Mutations in a minibinder modeled against the polyisoprenoid-binding protein YceI

The binder covered a surface of YceI, a polyisoprenoid-binding protein from Oxalobacteraceae, where strands, loops and short helices brought nonpolar and acidic side chains together. The starting design was a 70-residue minibinder with two helices, the first making most of the contacts. All complexes were computer models, and all binding outcomes were predicted from them rather than measured.

Target sequence: MTFNLYGAAALALLLPLAAGAQTPLDMQKSSIVAGFKQMGVPLDGKFQKYALDMQFDPAKPEQARVRLEVDVNSFDIGDESYNREVRSKTWFNAAAFPKAVFVSSAVRQTAPGRFTVQGQLTIKGKTAEVVIPVQLSQAGKASVFDASLPIKRLQFNIGEQEWKDTSLVADEVTLKLRLVTAPK

Starting binder sequence: SIKEKIKKTIKRLERMFLVKEMLMRSLEKLIKKGKEKEAEEVEEAIEKVEEMIEEAEAKLQALIEEYKKQ

The predicted pose of the binder on its target:
Amino acid sequence: MTFNLYGAAALALLLPLAAGAQTPLDMQKSSIVAGFKQMGVPLDGKFQKYALDMQFDPAKPEQARVRLEVDVNSFDIGDESYNREVRSKTWFNAAAFPKAVFVSSAVRQTAPGRFTVQGQLTIKGKTAEVVIPVQLSQAGKASVFDASLPIKRLQFNIGEQEWKDTSLVADEVTLKLRLVTAPK
Amino acid sequence: SIKEKIKKTIKRLERMFLVKEMLMRSLEKLIKKGKEKEAEEVEEAIEKVEEMIEEAEAKLQALIEEYKKQ
Repeated sequence: MTFNLYGAAALALLLPLAAGAQTPLDMQKSSIVAGFKQMGVPLDGKFQKYALDMQFDPAKPEQARVRLEVDVNSFDIGDESYNREVRSKTWFNAAAFPKAVFVSSAVRQTAPGRFTVQGQLTIKGKTAEVVIPVQLSQAGKASVFDASLPIKRLQFNIGEQEWKDTSLVADEVTLKLRLVTAPK
Repeated sequence: SIKEKIKKTIKRLERMFLVKEMLMRSLEKLIKKGKEKEAEEVEEAIEKVEEMIEEAEAKLQALIEEYKKQ
């Protein structure tokens, strides 16, 4: 009889899932977009690589923990010369600071499907406290987390020297996130 | 120094050319989508950055002439 093999296989499947810290994302349906204005004209750049480590129990939402890592080298605005400038020392300095990182410190439910996530955002070695309104919805078995966070790029020394001229590129950058969980 | 002012002006020109290039790409996309009102706003932004480039080029020439007199 193969009952012991079924028991061992079930435990093995559960153990790998429990041991993994990363939350699987549907990368085709997920996005992290930086929206900003250049001479008053809206532009969007996308971060193509990121990883979420989230522990979230709907019965105990205030116990949630969130860590989001974004690979700043994955930034794409649709122009390679501009992408190269954004990776450079005067912008992200991605060679020295390859990751932008958010770590939650407090999560509070404000309404059904709506939360505030307080935490620390670190970009280019500069850390700021932020409060992120998050909307949770469902798409079949997938959870969908939507968030919008305005930041000031110069607070993180993004765009130094002559890029400090905010008439060229505005100081405010809106980070728009859609994170869709994958069923694995 | 005049050398440092020349360097800063060149770097500012390089940044303004990057900005103009992205504005031109935005304009192309808007025209392809038939969004004429938004395209007019981008054309105005292109004109503004072109004026900034002309002013910086004039400043650069004046700095170069001043440096030659040393």

Mutations were made only in the binder. Each variant was built on, and compared with, the best design up to that point, called the parent sequence.

With R15->Q and M22->F, predicted binding rose. Binder Q15 still packed against target E162 and W163 but lacked the arginine's hydrogen bond to Q161. Binder F22 lay against target L43, D79 and Y82, as methionine had, and its rigid ring may have filled that site better. Neither mutation could be credited alone, and both entered the parent sequence.

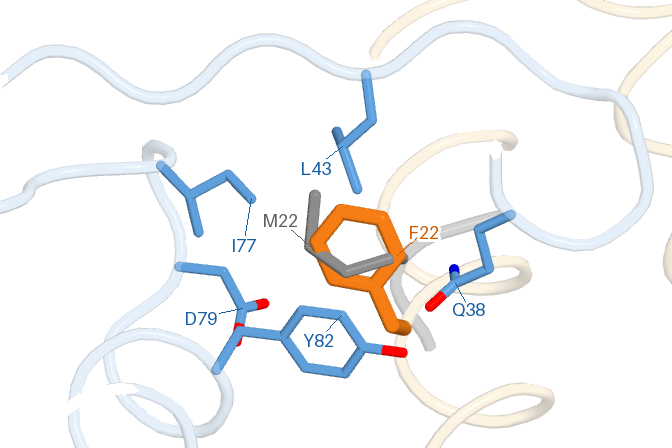
M22->F near target Q38, L43, I77, D79 and Y82, with the old side chain gray, the new one orange and target residues blue. The close-ups each come from a single predicted structure, whose polar contacts are dashed; the discussion ignores those that don't recur across predictions.

F22->H and M52->H modified the binder next, and its computed affinity fell sharply. H22 hydrogen-bonded to target Q38 but lost L43, while H52, on the second helix, kept target M39 but lost L168. The new polar bond apparently did not compensate for the missing leucine contacts.

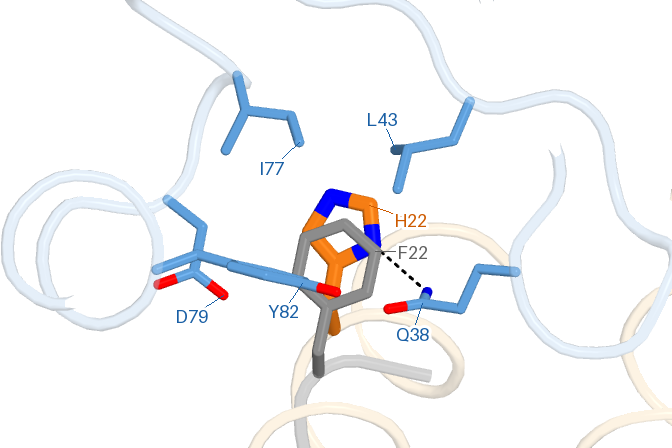
F22->H with target Q38, L43, I77, D79 and Y82.

R12->L with M16->F was predicted to be highly detrimental. Binder R12 had formed a salt bridge with target D165 and hydrogen bonds to S167 and the backbone of E162 and D165. Leucine, which has no polar group, only packed against E162. F16 retained the contact with target L168, making the lost arginine the likelier cause.

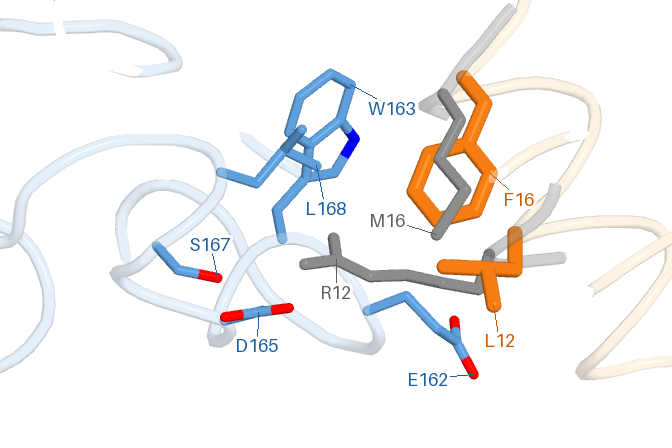
R12->L and M16->F with target E162, W163, D165, S167 and L168.

For V19->A with F22->L, modeled affinity showed a large decline, and the binder could not be placed reliably. Binder V19 had rested against target Q38, W163 and L168, and F22 against L43, D79 and Y82. Shrinking both probably removed too much nonpolar surface from the middle of the interface.

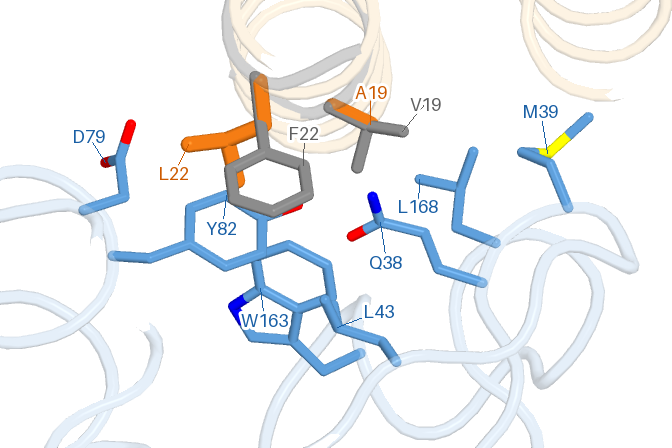
V19->A and F22->L, laid onto the parent's pose, with target Q38, M39, L43, D79, Y82, W163 and L168.

The single mutation L23->F was predicted to enhance binding. In the parent, leucine had only grazed target Q38 and M39, whereas phenylalanine packed against both and against V41. The larger ring seemed to span a gap to this largely nonpolar patch. Binder K8 also gained a salt bridge with target E162. F23 was carried forward.

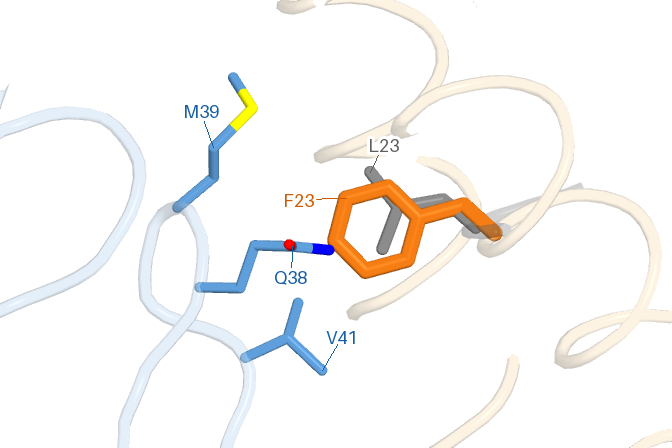
L23->F with target Q38, M39 and V41.

When K8->I and R25->K were tried, binding dropped in the model. Isoleucine at position 8 gave up the salt bridge with target E162 and scarcely reached that residue, while K25 preserved the salt bridge with target D79. Losing a positive charge beside an acidic surface was the more evident explanation, though a cost from K25 was not excluded.

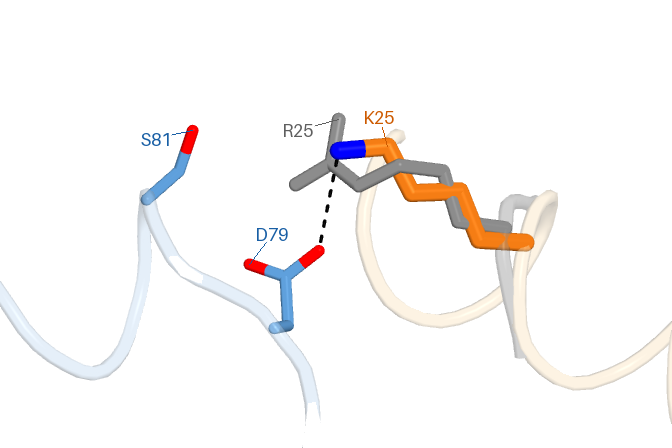
R25->K with target D79 and S81.

L18->F and K29->I together raised the computed affinity. F18 met the same target residues as leucine, Y82, E85 and W163, but its ring plausibly fitted the aromatic pair better. I29 lost the lysine's hydrogen bond to the backbone of target G78 and made no lasting contact. Elsewhere, binder K8 went from a salt bridge to simple packing against target E162. Both mutations joined the parent sequence.

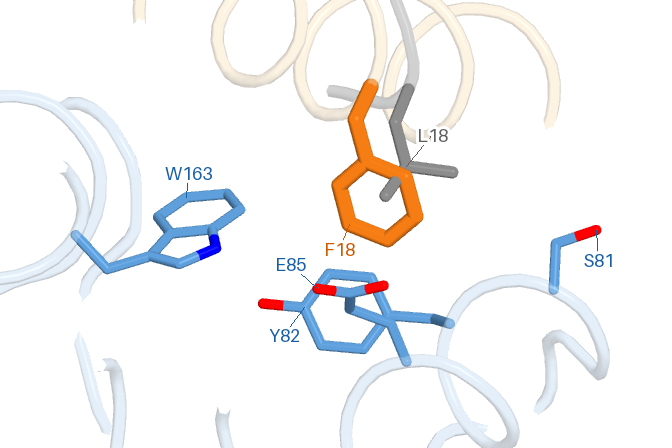
L18->F with target S81, Y82, E85 and W163.

K11->R with E41->V was judged likely to be detrimental to binding. R11 added a salt bridge with target E162, and binder position 41 remained at the fringe of the interface. However, binder M16 and V19 lost contact with target L168, and R12 lost its hydrogen bond to S167. These losses may have outweighed the new charge pair.

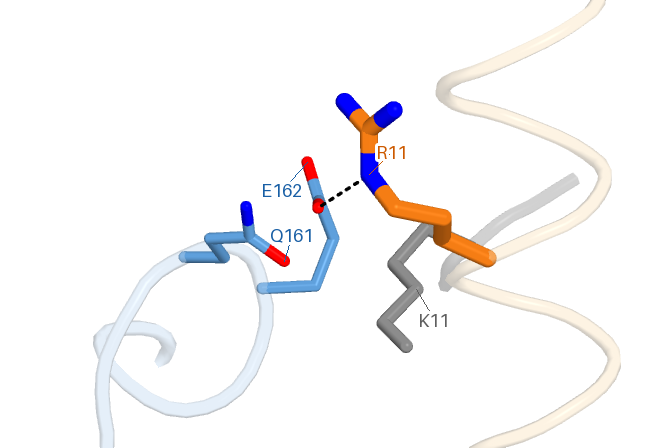
K11->R with target Q161 and E162.

Q15->R and F23->L, both returns to starting residues, brought a decline in predicted affinity. R15 packed against target E162 and W163 as glutamine had, but L23 held only M39, losing Q38 and V41. This agreed with the earlier benefit of F23 and left the preference at position 15 unresolved.

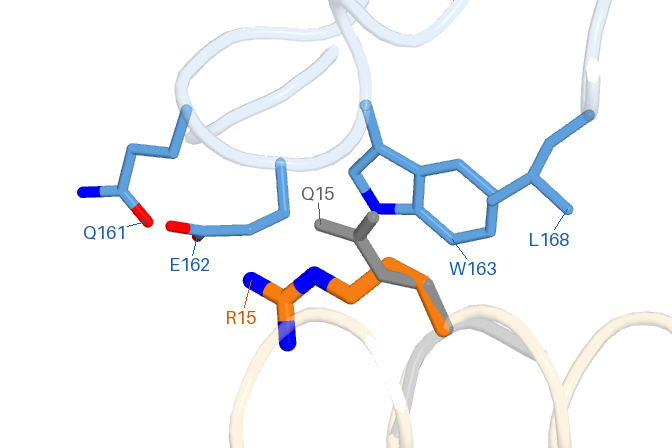
Q15->R with target Q161, E162, W163 and L168.

R12->F with K48->R was predicted to reduce binding greatly. F12 only brushed target L168 and could make none of the arginine's polar contacts with target E162, D165 and S167. R48 gained a hydrogen bond to the backbone of target M39, which was evidently insufficient to offset the loss.

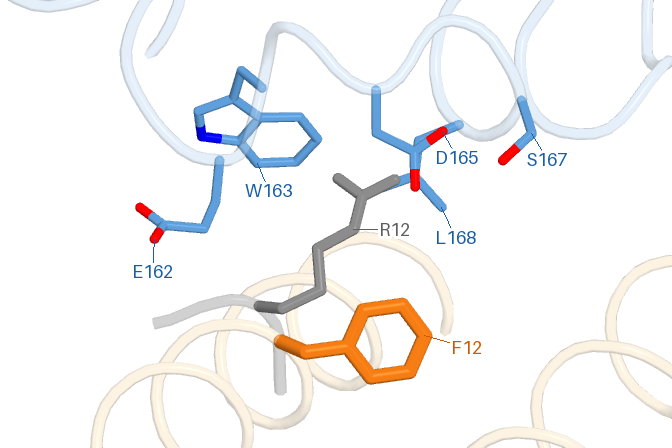
R12->F with target E162, W163, D165, S167 and L168.

With R12->F paired instead with A45->G, modeled binding dropped, though by less. F12 packed against target L168, but the polar network was again absent. Position 45 stayed in marginal contact with target M39 and V41. Binder K11 gained a hydrogen bond to target Q161, but the contacts did not clearly explain the smaller penalty.

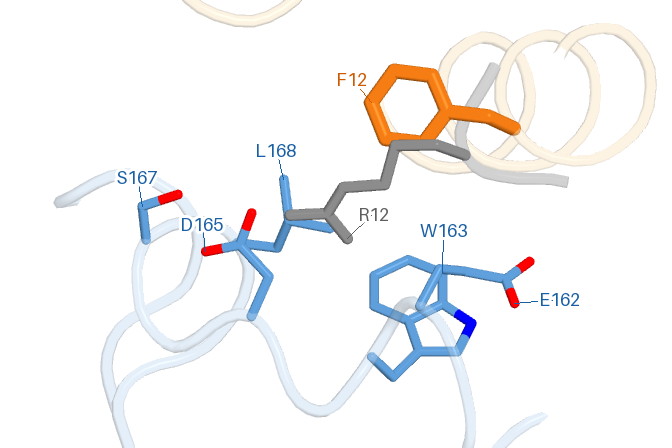
R12->F, from the variant with A45->G, beside target E162, W163, D165, S167 and L168.

F18->L alone lowered the computed affinity. Leucine still touched target Y82, E85 and W163, and the only contact lost was the hydrogen bond from binder R12 to target S167. Because I29 remained in place, this variant isolated a benefit of phenylalanine at position 18, probably through fuller packing against the same partners.

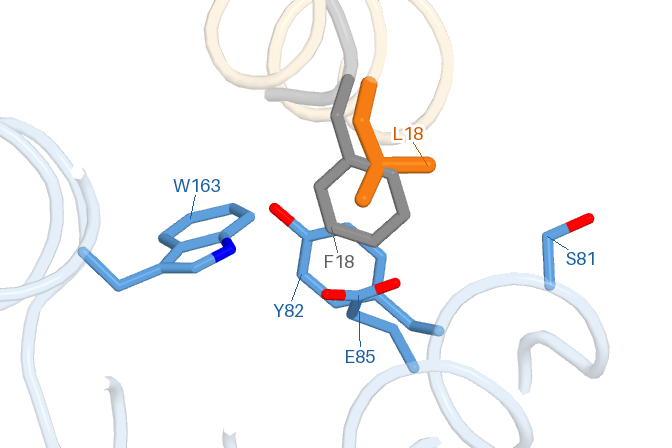
F18->L with target S81, Y82, E85 and W163.

F17->Y with M52->K was expected to be detrimental to binding. Position 17 made no persistent target contact with either side chain. K52 kept target M39 but lost L168, as histidine had, suggesting that this site suited a nonpolar side chain. Binder V19 also lost its contact with target L168.

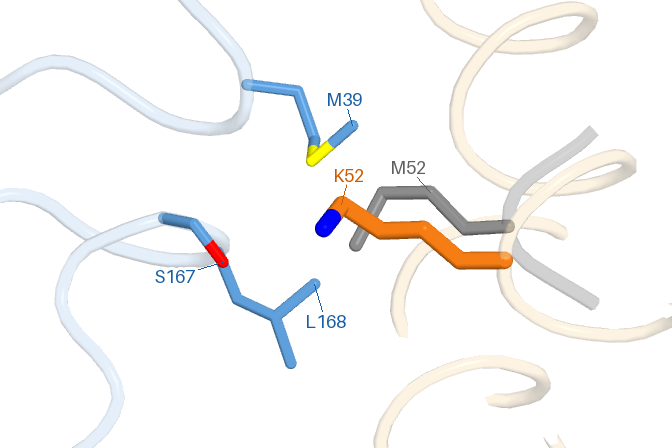
M52->K with target M39, S167 and L168.

For K48->R with K68->A, predicted affinity showed no real departure from the parent sequence, which was retained. R48 again hydrogen-bonded to the backbone of target M39, and position 68 lay away from the interface. The added bond appeared to be worth little. This also pointed to R12->F as the source of the loss when it had accompanied K48->R.

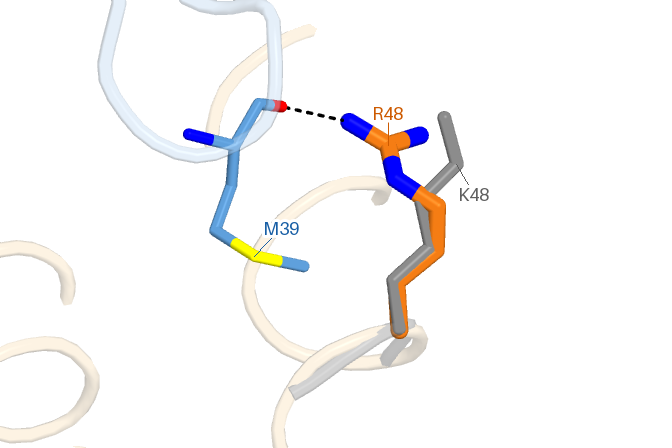
K48->R with target M39.

R12->G with E41->W was predicted to weaken binding severely, and no dependable binding position emerged. Glycine removed the side chain that had engaged target D165 and S167, and it tends to destabilize helices. Tryptophan added bulk where binder E41 had lightly touched target V41 and P42. Their effects could not be separated, but the result matched the other replacements of R12.

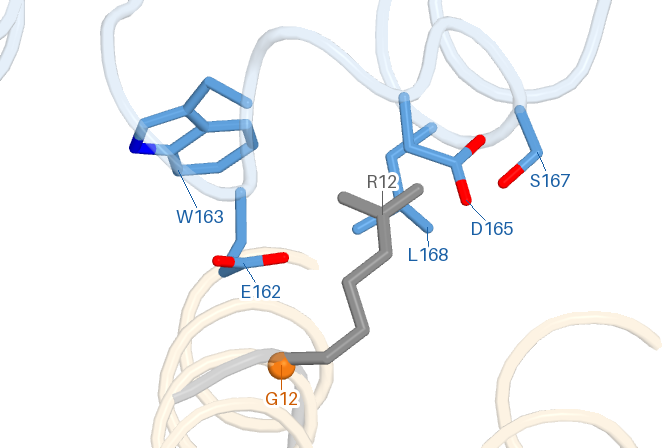
R12->G, laid onto the parent's pose, with target E162, W163, D165, S167 and L168.

With F22->L and S26->T, binding fell steeply in the model. L22 kept target D79 and Y82 but no longer reached L43, and position 26 had no stable target contact before or after. Histidine at position 22 had also lost target L43, so reaching that residue probably mattered.

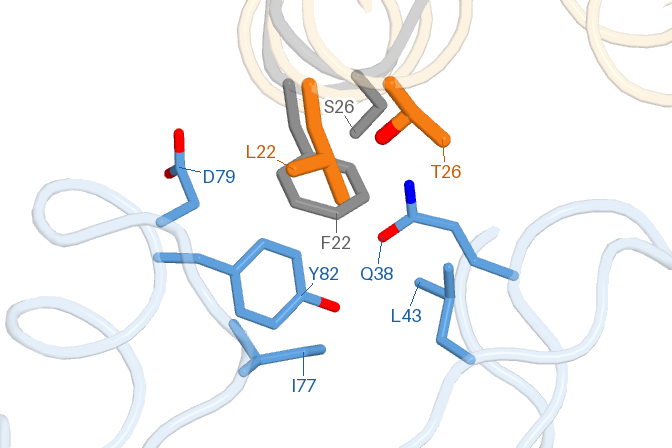
F22->L and S26->T with target Q38, L43, I77, D79 and Y82.

The best design overall carried R15->Q, L18->F, M22->F, L23->F and K29->I. It was predicted to bind far better than the starting design, and its interface was modeled with confidence.

Final binder sequence: SIKEKIKKTIKRLEQMFFVKEFFMRSLEILIKKGKEKEAEEVEEAIEKVEEMIEEAEAKLQALIEEYKKQ

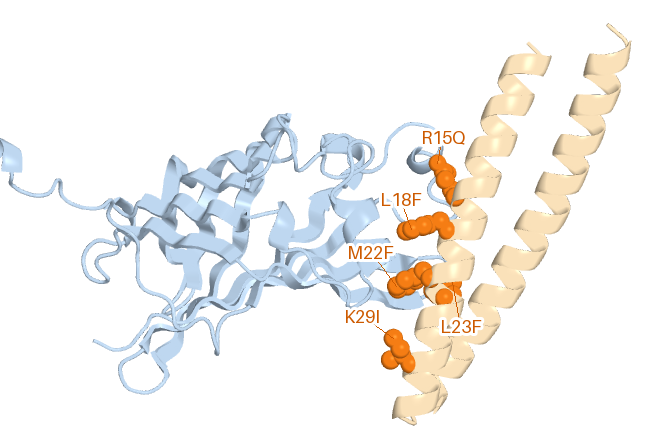
The final complex, with the target pale blue, the binder pale orange and side chains that differ from the start as orange spheres.

The predictions favored a nonpolar face on the binder's first helix, with phenylalanine at position 18 against target Y82 and W163, at 22 reaching target L43, and at 23 against target Q38, M39 and V41. Single mutations supported the rings at 18 and 23, whereas the evidence at 22 came from pairs. Binder V19, M16 and M52 completed this face around target L168. Positive charges flanked it, with binder R12 engaging target D165, S167 and the nearby backbone, and binder R25 pairing with target D79. Binder K8, K11 and Q15 lay against target E162, although none was tested alone.

The models disfavored every variant that replaced R12, shrank one of these phenylalanines, or put a polar side chain at 22 or 52. Variants that added a hydrogen bond or salt bridge at the periphery through R11 or R48 brought no predicted gain. This surface appeared to favor close aromatic packing, with an arginine anchoring the binder to the target's acidic loop.